# Editing a nanobody against a Parcubacteria nucleotidyl transferase domain protein

The target is a polymerase nucleotidyl transferase domain-containing protein from the Parcubacteria group, and the sequence used may be one domain of it. The binder is a 122-residue nanobody.

Target sequence: MSEKEKTSQIIKETLIKNGADFVALFGSFARGNEKAGSDVDILVNFKKPISLFDHAGIEIDLENKTGRKVDLVTEKSLSKYMRPFIMNELVTLYEGR

Starting nanobody: QVQLQESGGGLVQPGGSLRLSCAASGFPVGDYTMSWVRQAPGEGREWVSSILGNSGRTYYADSVKGRFTIARDNVKNTLYLLMDSLKSDDTAVYYCAKIATYYPGVENRTYWGQGTQVTVSS

Co-folded model of the target and the binder:
């Protein structure tokens, strides 16, 4: 299993366990041009609102499991300025109900 | 085999309306994130709108919010873009896209239609 496959599986499993109903990659991992040390950029939705503390805890858990810095962006926090860039390069990992 | 066929484009006056259709085959549109993306002459592709798979949540570029509506009909397996209050800046080729879904062992790619021309001119 490639490094991208292992990282993607960890992200998917961790976020589903934490109540995510949508998980996608953007940035270098979505484009397939990630380098050693590249951050992992994730777009996520949680069905139930999560606190700032829960958000940070999930980022730390993902960083520990993947060995990479994680930028975890929720759909609700997606700014109008970031949206066209993020939505234009998404690769989905999970689409729940 | 994934196929996407756009239709419904044309010439329209400013303030007019159009409905674009994207007939899909080879996959159920309701299970995947689908997008409309447009390209004006001499410009890069500009994301317009998306509808997320199973959830059906919708997103719009700020430039079209309030004027355009993305919709799908899972029975007809068709994606729509309802465009109201059209402006000259909306002139472009409009593409529908099936956004890539990453599966272990097999990497999917984003699939694009051939596009349909929308021209807004007085």
């Amino acid at each position: 299993m490639s490094e991208k496959e292992k990282t993607s599986q960890i992200i998917k499993e961790t976020l589903i366990k934490n109540g995510a109903d949508f998980v996608a990659l953007f940035g270098s991992f979505a484009r397939g041009n990630e380098k050693a040390g590249s951050d992992v950029d994730i777009l996520v939705n949680f069905k139930k609102p999560i606190s700032l503390f829960d958000h940070a805890g999930i980022e730390i858990d993902l960083e520990n499991k993947t060995g990479r810095k994680v930028d975890l962006v929720t759909e609700k926090s997606l700014s109008k300025y970031m949206r066209p860039f993020i939505m234009n390069e998404l690769v989905t990992l999970y689409e729940g109900r | 085999q994934v196929q996407l066929q756009e239709s419904g484009g044309g010439l329209v006056q400013p303030g007019g309306s159009l409905r674009l259709s994207c007939a899909a085959s080879g996959f159920p549109v309701g299970d995947y994130t689908m997008s409309w993306v447009r390209q004006a002459p001499g410009e890069g592709r500009e994301w317009v709108s998306s509808i997320l798979g199973n959830s059906g949540r919708t997103y719009y570029a700020d430039s079209v919010k309030g004027r355009f509506t993305i919709a799908r009909d899972n029975v007809k397996n068709t994606l729509y873009l309802l465009m109201d209050s059209l402006k000259s800046d909306d002139t472009a080729v409009y593409y529908c896209a099936k956004i890539a879904t990453y599966y272990p062992g097999v990497e999917n790619r984003t699939y694009w239609g051939q596009g349909t021309q929308v021209t807004v001119s007085s």

The site on the target includes the strand residues Val91, Thr92, Leu93 and Glu95, flanked by Leu90, Gly96 and Arg97 in loops. Other strands supply Asp21, Phe22 and Asn45, another loop supplies Lys80, and helices add Glu5, Ser8, Gln9, Glu75, Arg83, Pro84, Met87 and Asn88.

Structures and outcomes alike are computed, not measured, with each effect judged by comparing modelled interfaces. Every trial edits the baseline, meaning the best design so far. Numbering is sequential along each chain and follows no antibody scheme.

## Trial 1: Ala100 to Ser

Which binds more tightly, the Ala100 to Ser variant or the baseline?

Prediction: The baseline, by a wide margin. In the binder's CDR3 loop, Ala100 rests against target Val91 while its backbone hydrogen-bonds to target Thr92. With serine, the nanobody cannot be placed reliably. A slightly larger, polar side chain may fit poorly where the backbones run so close.

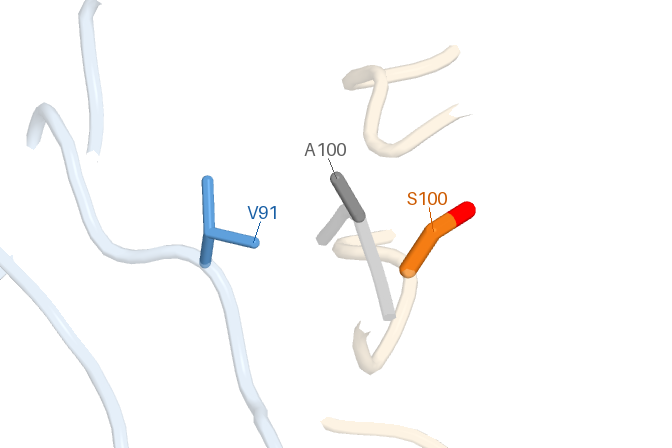
Ala100 (gray) to Ser (orange), laid onto the baseline pose, with target Val91 in blue. Throughout, dashed lines are the polar contacts of just the one model drawn; the text goes by what most predictions agree on, which may be fewer bonds.

## Trial 2: Ala100 to Val

Would the nanobody bind better or worse after changing Ala100 to Val?

Prediction: Far worse. Valine is nonpolar like the alanine that meets target Val91, yet no dependable binding arrangement emerges. Taken with serine, this suggests there is room for little more than a methyl group.

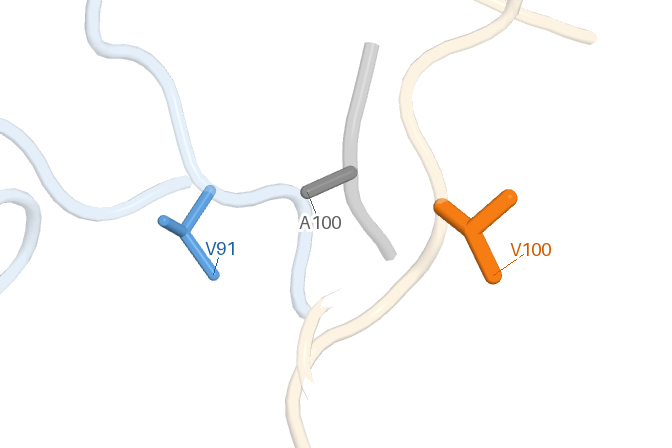
Ala100 to Val, with target Val91.

## Trial 3: Arg57 to Trp

Does the Arg57 to Trp variant bind less well than the baseline?

Prediction: Yes, much less well. Arg57 in CDR2 forms salt bridges with target Asp21 and Glu75 and lies against target Asn45. The variant's placement is uncertain. A bulky, neutral ring probably cannot replace a positive charge at this acidic patch.

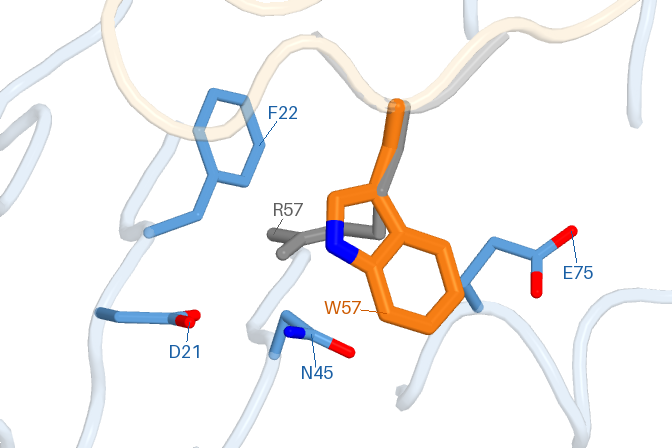
Arg57 to Trp, with target Asp21, Phe22, Asn45 and Glu75.

## Trial 4: Leu52 to Arg

True or false: relative to the baseline, Leu52 to Arg would favor binding.

Prediction: False; it would disfavor binding. Leu52 in CDR2 sits against target Phe22. Arginine keeps that contact and adds salt bridges to target Asp21 and Glu75, but binder Arg57 loses its packing with target Asn45, as does binder Tyr59 with target Arg83. The new arginine may crowd a patch that Arg57 already serves.

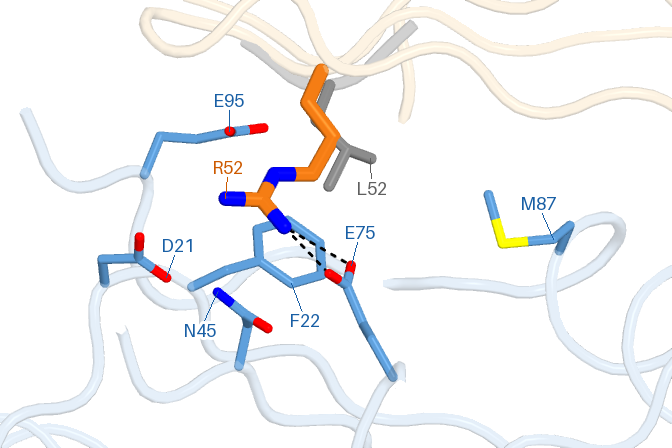
Leu52 to Arg, with target residues including Asp21, Phe22, Asn45 and Glu75.

## Trial 5: Gly53 to Ile

Evaluate Gly53 to Ile: better binder, worse binder, or equivalent?

Prediction: A much worse binder. The backbone of Gly53 in CDR2 hydrogen-bonds to target Glu95, and isoleucine leaves no trustworthy model of the complex. A side chain here may block the close approach or prevent a backbone shape that glycine adopts easily.

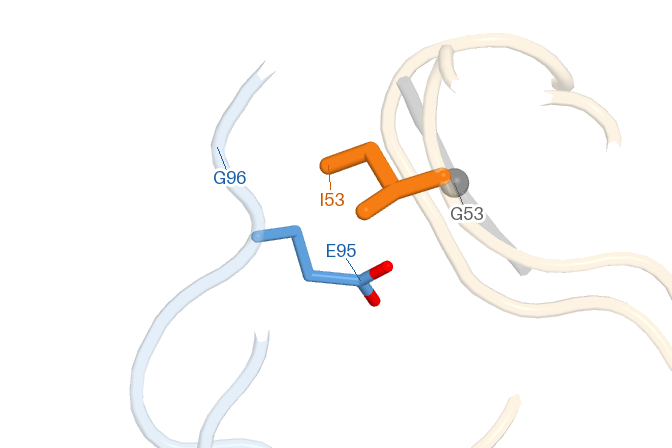
Gly53 to Ile, laid onto the baseline pose, with target Glu95 and Gly96.

## Trial 6: Thr101 to Val

Compare the Thr101 to Val variant with the baseline: which binds more tightly?

Prediction: The baseline, by far. Thr101 in CDR3 hydrogen-bonds to target Thr92, whereas the variant has no well-defined fit. Valine has nearly the same shape, with a methyl replacing the hydroxyl, so the missing hydroxyl is the likely cause.

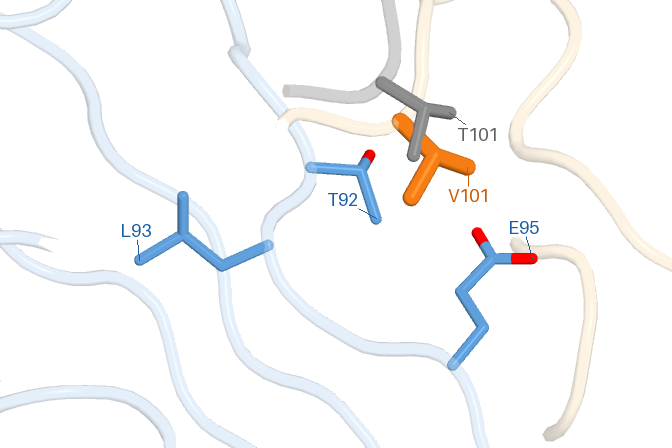
Thr101 to Val, with target Thr92, Leu93 and Glu95.

## Trial 7: Thr101 to Leu

Would binding be better or worse after changing Thr101 to Leu?

Prediction: Much worse. Leucine's side chain cannot hydrogen-bond to target Thr92, and the modelled complex is again unreliable. Extra nonpolar surface apparently does not compensate.

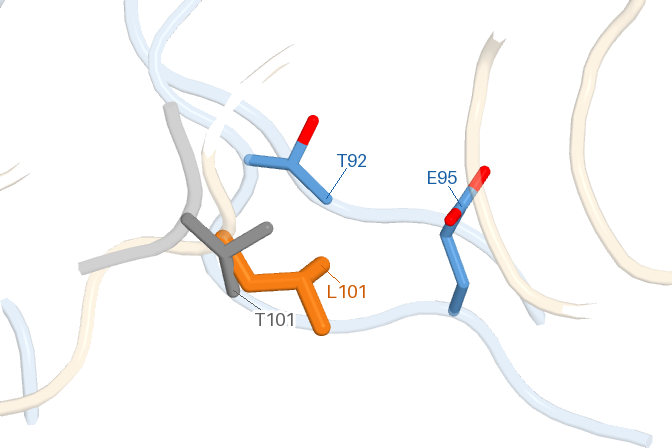
Thr101 to Leu, with target Thr92 and Glu95.

## Trial 8: Asn54 to Glu

Does the Asn54 to Glu variant bind less well than the baseline?

Prediction: Yes, far less well. Asn54 in CDR2 hydrogen-bonds to the backbone of target Glu95 and nestles against target Gly96 and Arg97. The variant finds no convincing position. Glutamate is longer, lacks the amide donor and brings negative charge near target Glu95, any of which could outweigh attraction to Arg97.

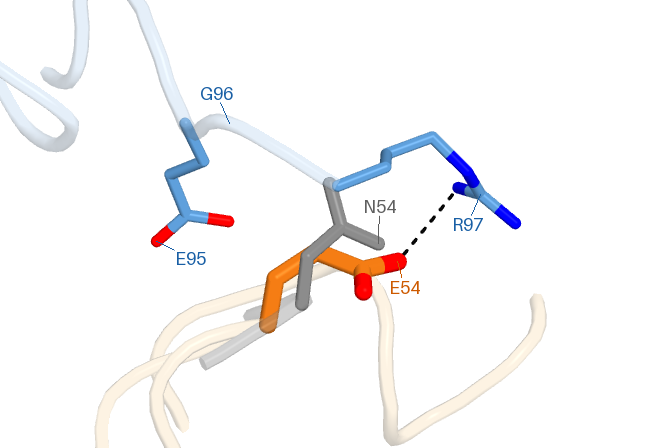
Asn54 to Glu, with target Glu95, Gly96 and Arg97.

## Trial 9: Tyr102 to Arg

True or false: Tyr102 to Arg would favor binding.

Prediction: False; it would strongly disfavor binding. Tyr102 in CDR3 lies among target Lys4, Glu5, Ser8 and Leu93, and its backbone pairs with that of target Thr92. With arginine, the binding mode is unresolved. A flexible, charged chain probably fills this space less well than an aromatic ring.

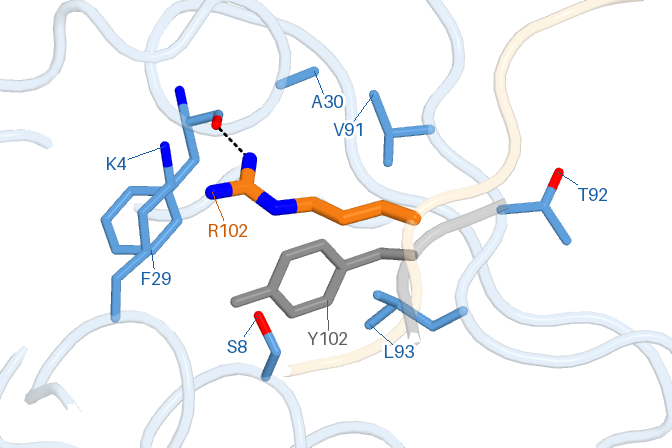
Tyr102 to Arg, with target residues including Lys4, Ser8, Thr92 and Leu93.

## Trial 10: Gly105 to Trp

Evaluate Gly105 to Trp: better, worse, or equivalent?

Prediction: Far worse. Gly105 in CDR3 hydrogen-bonds through its backbone to target Glu5. The variant cannot be positioned with confidence, plausibly because a large ring has no room so near the target helix.

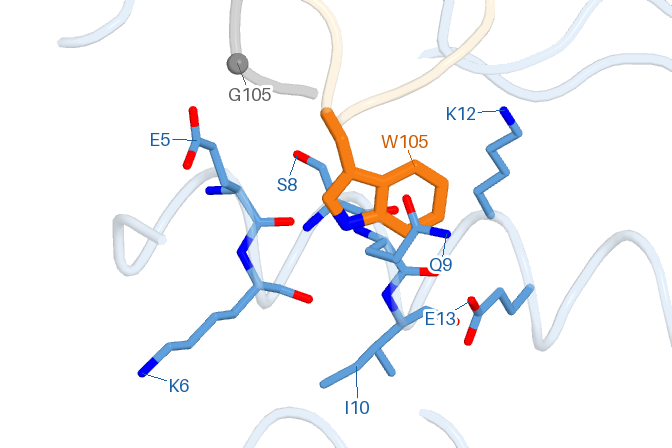
Gly105 to Trp, laid onto the baseline pose, with target residues including Glu5, Ser8, Gln9 and Lys12.

## Trial 11: Glu107 to Pro

Which binds more tightly, the Glu107 to Pro variant or the baseline?

Prediction: The variant, which becomes the baseline. Neither residue at this CDR3 position stays in touch with the target, so contacts do not explain the gain. Proline may stiffen the loop, or losing a negative charge may help near an acidic surface.

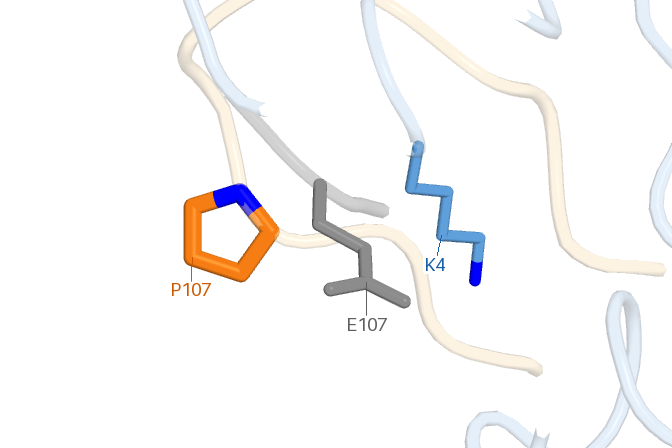
Glu107 to Pro, with target Lys4.

## Trial 12: Tyr32 to His

Would the nanobody bind better or worse after changing Tyr32 to His?

Prediction: Better, and His32 joins Pro107 in the baseline. Before and after, this CDR1 residue only grazes target Glu95. Elsewhere, binder Pro104 comes to rest against target Glu5. The benefit may be indirect, through a shift in how the loops sit.

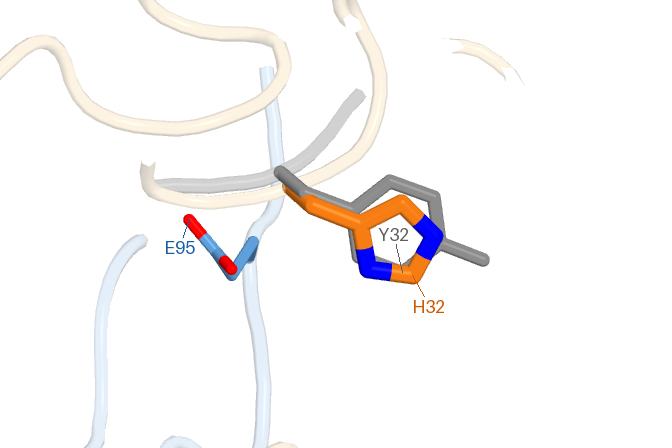
Tyr32 to His, with target Glu95.

## Trial 13: Thr101 to Ile

Does the Thr101 to Ile variant bind less well than the baseline?

Prediction: Yes, much less well. Isoleucine branches as threonine does but lacks the hydroxyl for bonding to target Thr92, and no credible complex results. As with valine, branching alone seems insufficient.

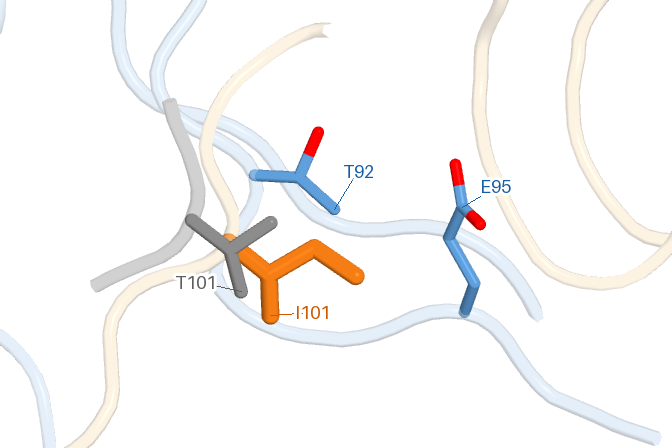
Thr101 to Ile, with target Thr92 and Glu95.

## Trial 14: Asp31 to Arg

True or false: Asp31 to Arg would favor binding.

Prediction: False; it would greatly weaken binding. Asp31 in CDR1 makes only marginal contact with target Glu95. Arginine puts a positive charge close to target Arg97, so repulsion is a likely explanation.

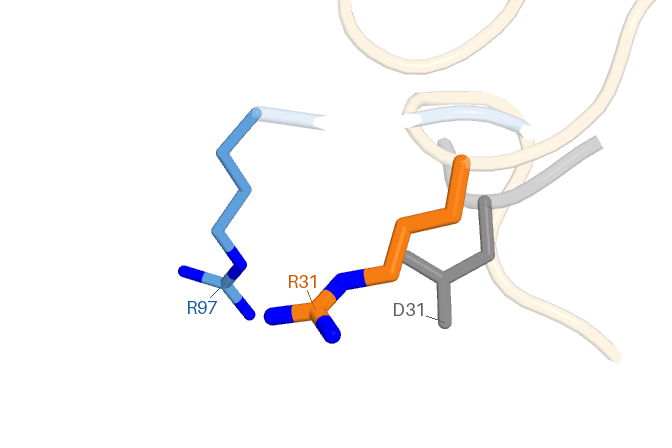
Asp31 to Arg, with target Arg97.

## Trial 15: Thr101 to Asn

Evaluate Thr101 to Asn: better binder, worse binder, or equivalent?

Prediction: A far worse binder. Asparagine can form hydrogen bonds, yet this variant's position is also in doubt. The bond to target Thr92 seems to need the particular reach and orientation of threonine's hydroxyl.

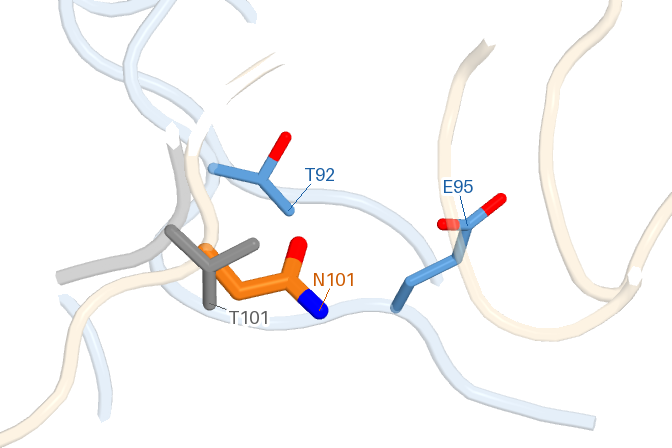
Thr101 to Asn, with target Thr92 and Glu95.

## Trial 16: Asn108 to Pro

Compare the Asn108 to Pro variant with the baseline: which binds more tightly?

Prediction: The variant, so Pro108 is carried forward. Asn108 in CDR3 only brushes target Val91, whereas proline settles against it, although binder Pro104 loses its contact with target Glu5. The nonpolar ring probably suits valine better than an amide does, and it may also steady the loop.

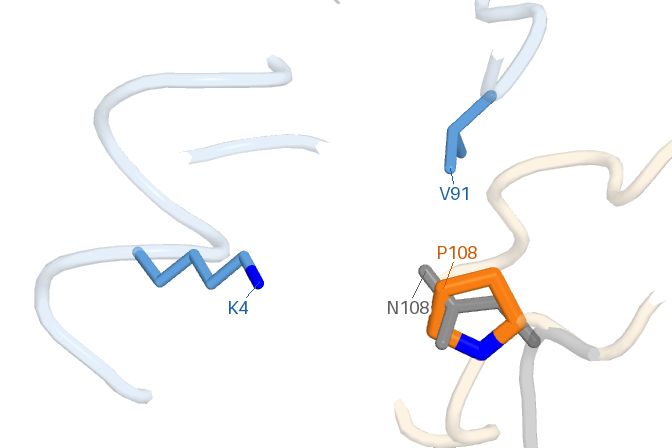
Asn108 to Pro, with target Lys4 and Val91.

## Trial 17: Gly53 to His

Would binding be better or worse after changing Gly53 to His?

Prediction: Much worse. Glycine's backbone bonds to target Glu95, while histidine, like isoleucine, leaves the complex poorly defined. Such different side chains faring alike suggests that the position needs glycine's small size or flexibility.

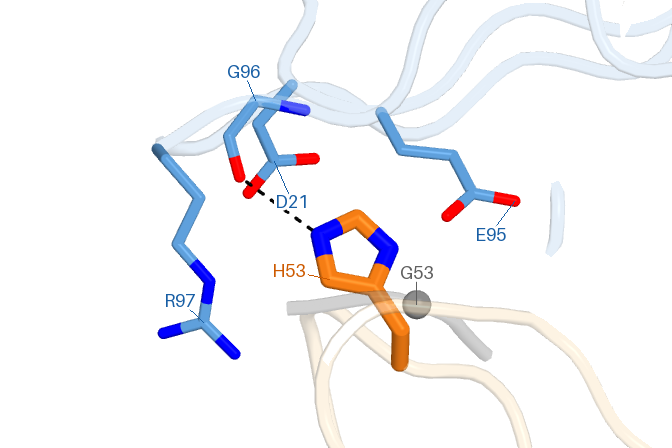
Gly53 to His, with target Asp21, Glu95, Gly96 and Arg97.

## The best design

The top-ranked design combines Tyr32 to His, Glu107 to Pro and Asn108 to Pro. It is predicted to bind far better than the start, and its interface is modelled with confidence.

Final nanobody: QVQLQESGGGLVQPGGSLRLSCAASGFPVGDHTMSWVRQAPGEGREWVSSILGNSGRTYYADSVKGRFTIARDNVKNTLYLLMDSLKSDDTAVYYCAKIATYYPGVPPRTYWGQGTQVTVSS

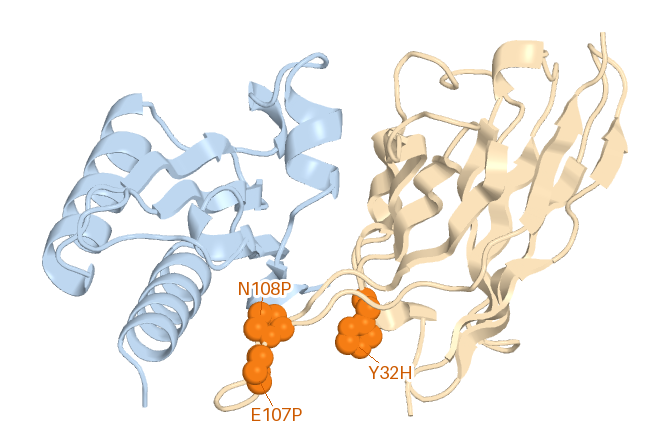
The final complex, with the target pale blue, the binder pale orange and the side chains that differ from the start as orange spheres.

## What this target wants from a binder

The predictions favor a CDR3 whose backbone pairs with the target strand at Thr92. On the binder, they prefer a tiny alanine at 100, threonine's hydroxyl at 101, an aromatic tyrosine at 102 and glycine at 105. In CDR2 they favor nonpolar Leu52 against target Phe22, Gly53 and the neutral amide of Asn54 beside target Glu95, and positive Arg57 facing target Asp21 and Glu75.

Other modelled contacts are untested by edits. Binder Thr33 bonds to target Glu95, and binder Tyr59 to target Glu75. Binder Trp47 covers target Arg83, Pro84 and Met87, and binder Ile99 meets target Leu90. In the final design, binder Asp62 also forms a salt bridge with target Lys80.

The predicted gains lie at the margins of the interface, with histidine at binder position 32 and prolines at 107 and 108. The predictions argue against added bulk at binder positions 53, 100 and 105, loss of the hydroxyl at 101, glutamate at 54, tryptophan at 57, and arginine at 31, 52 or 102.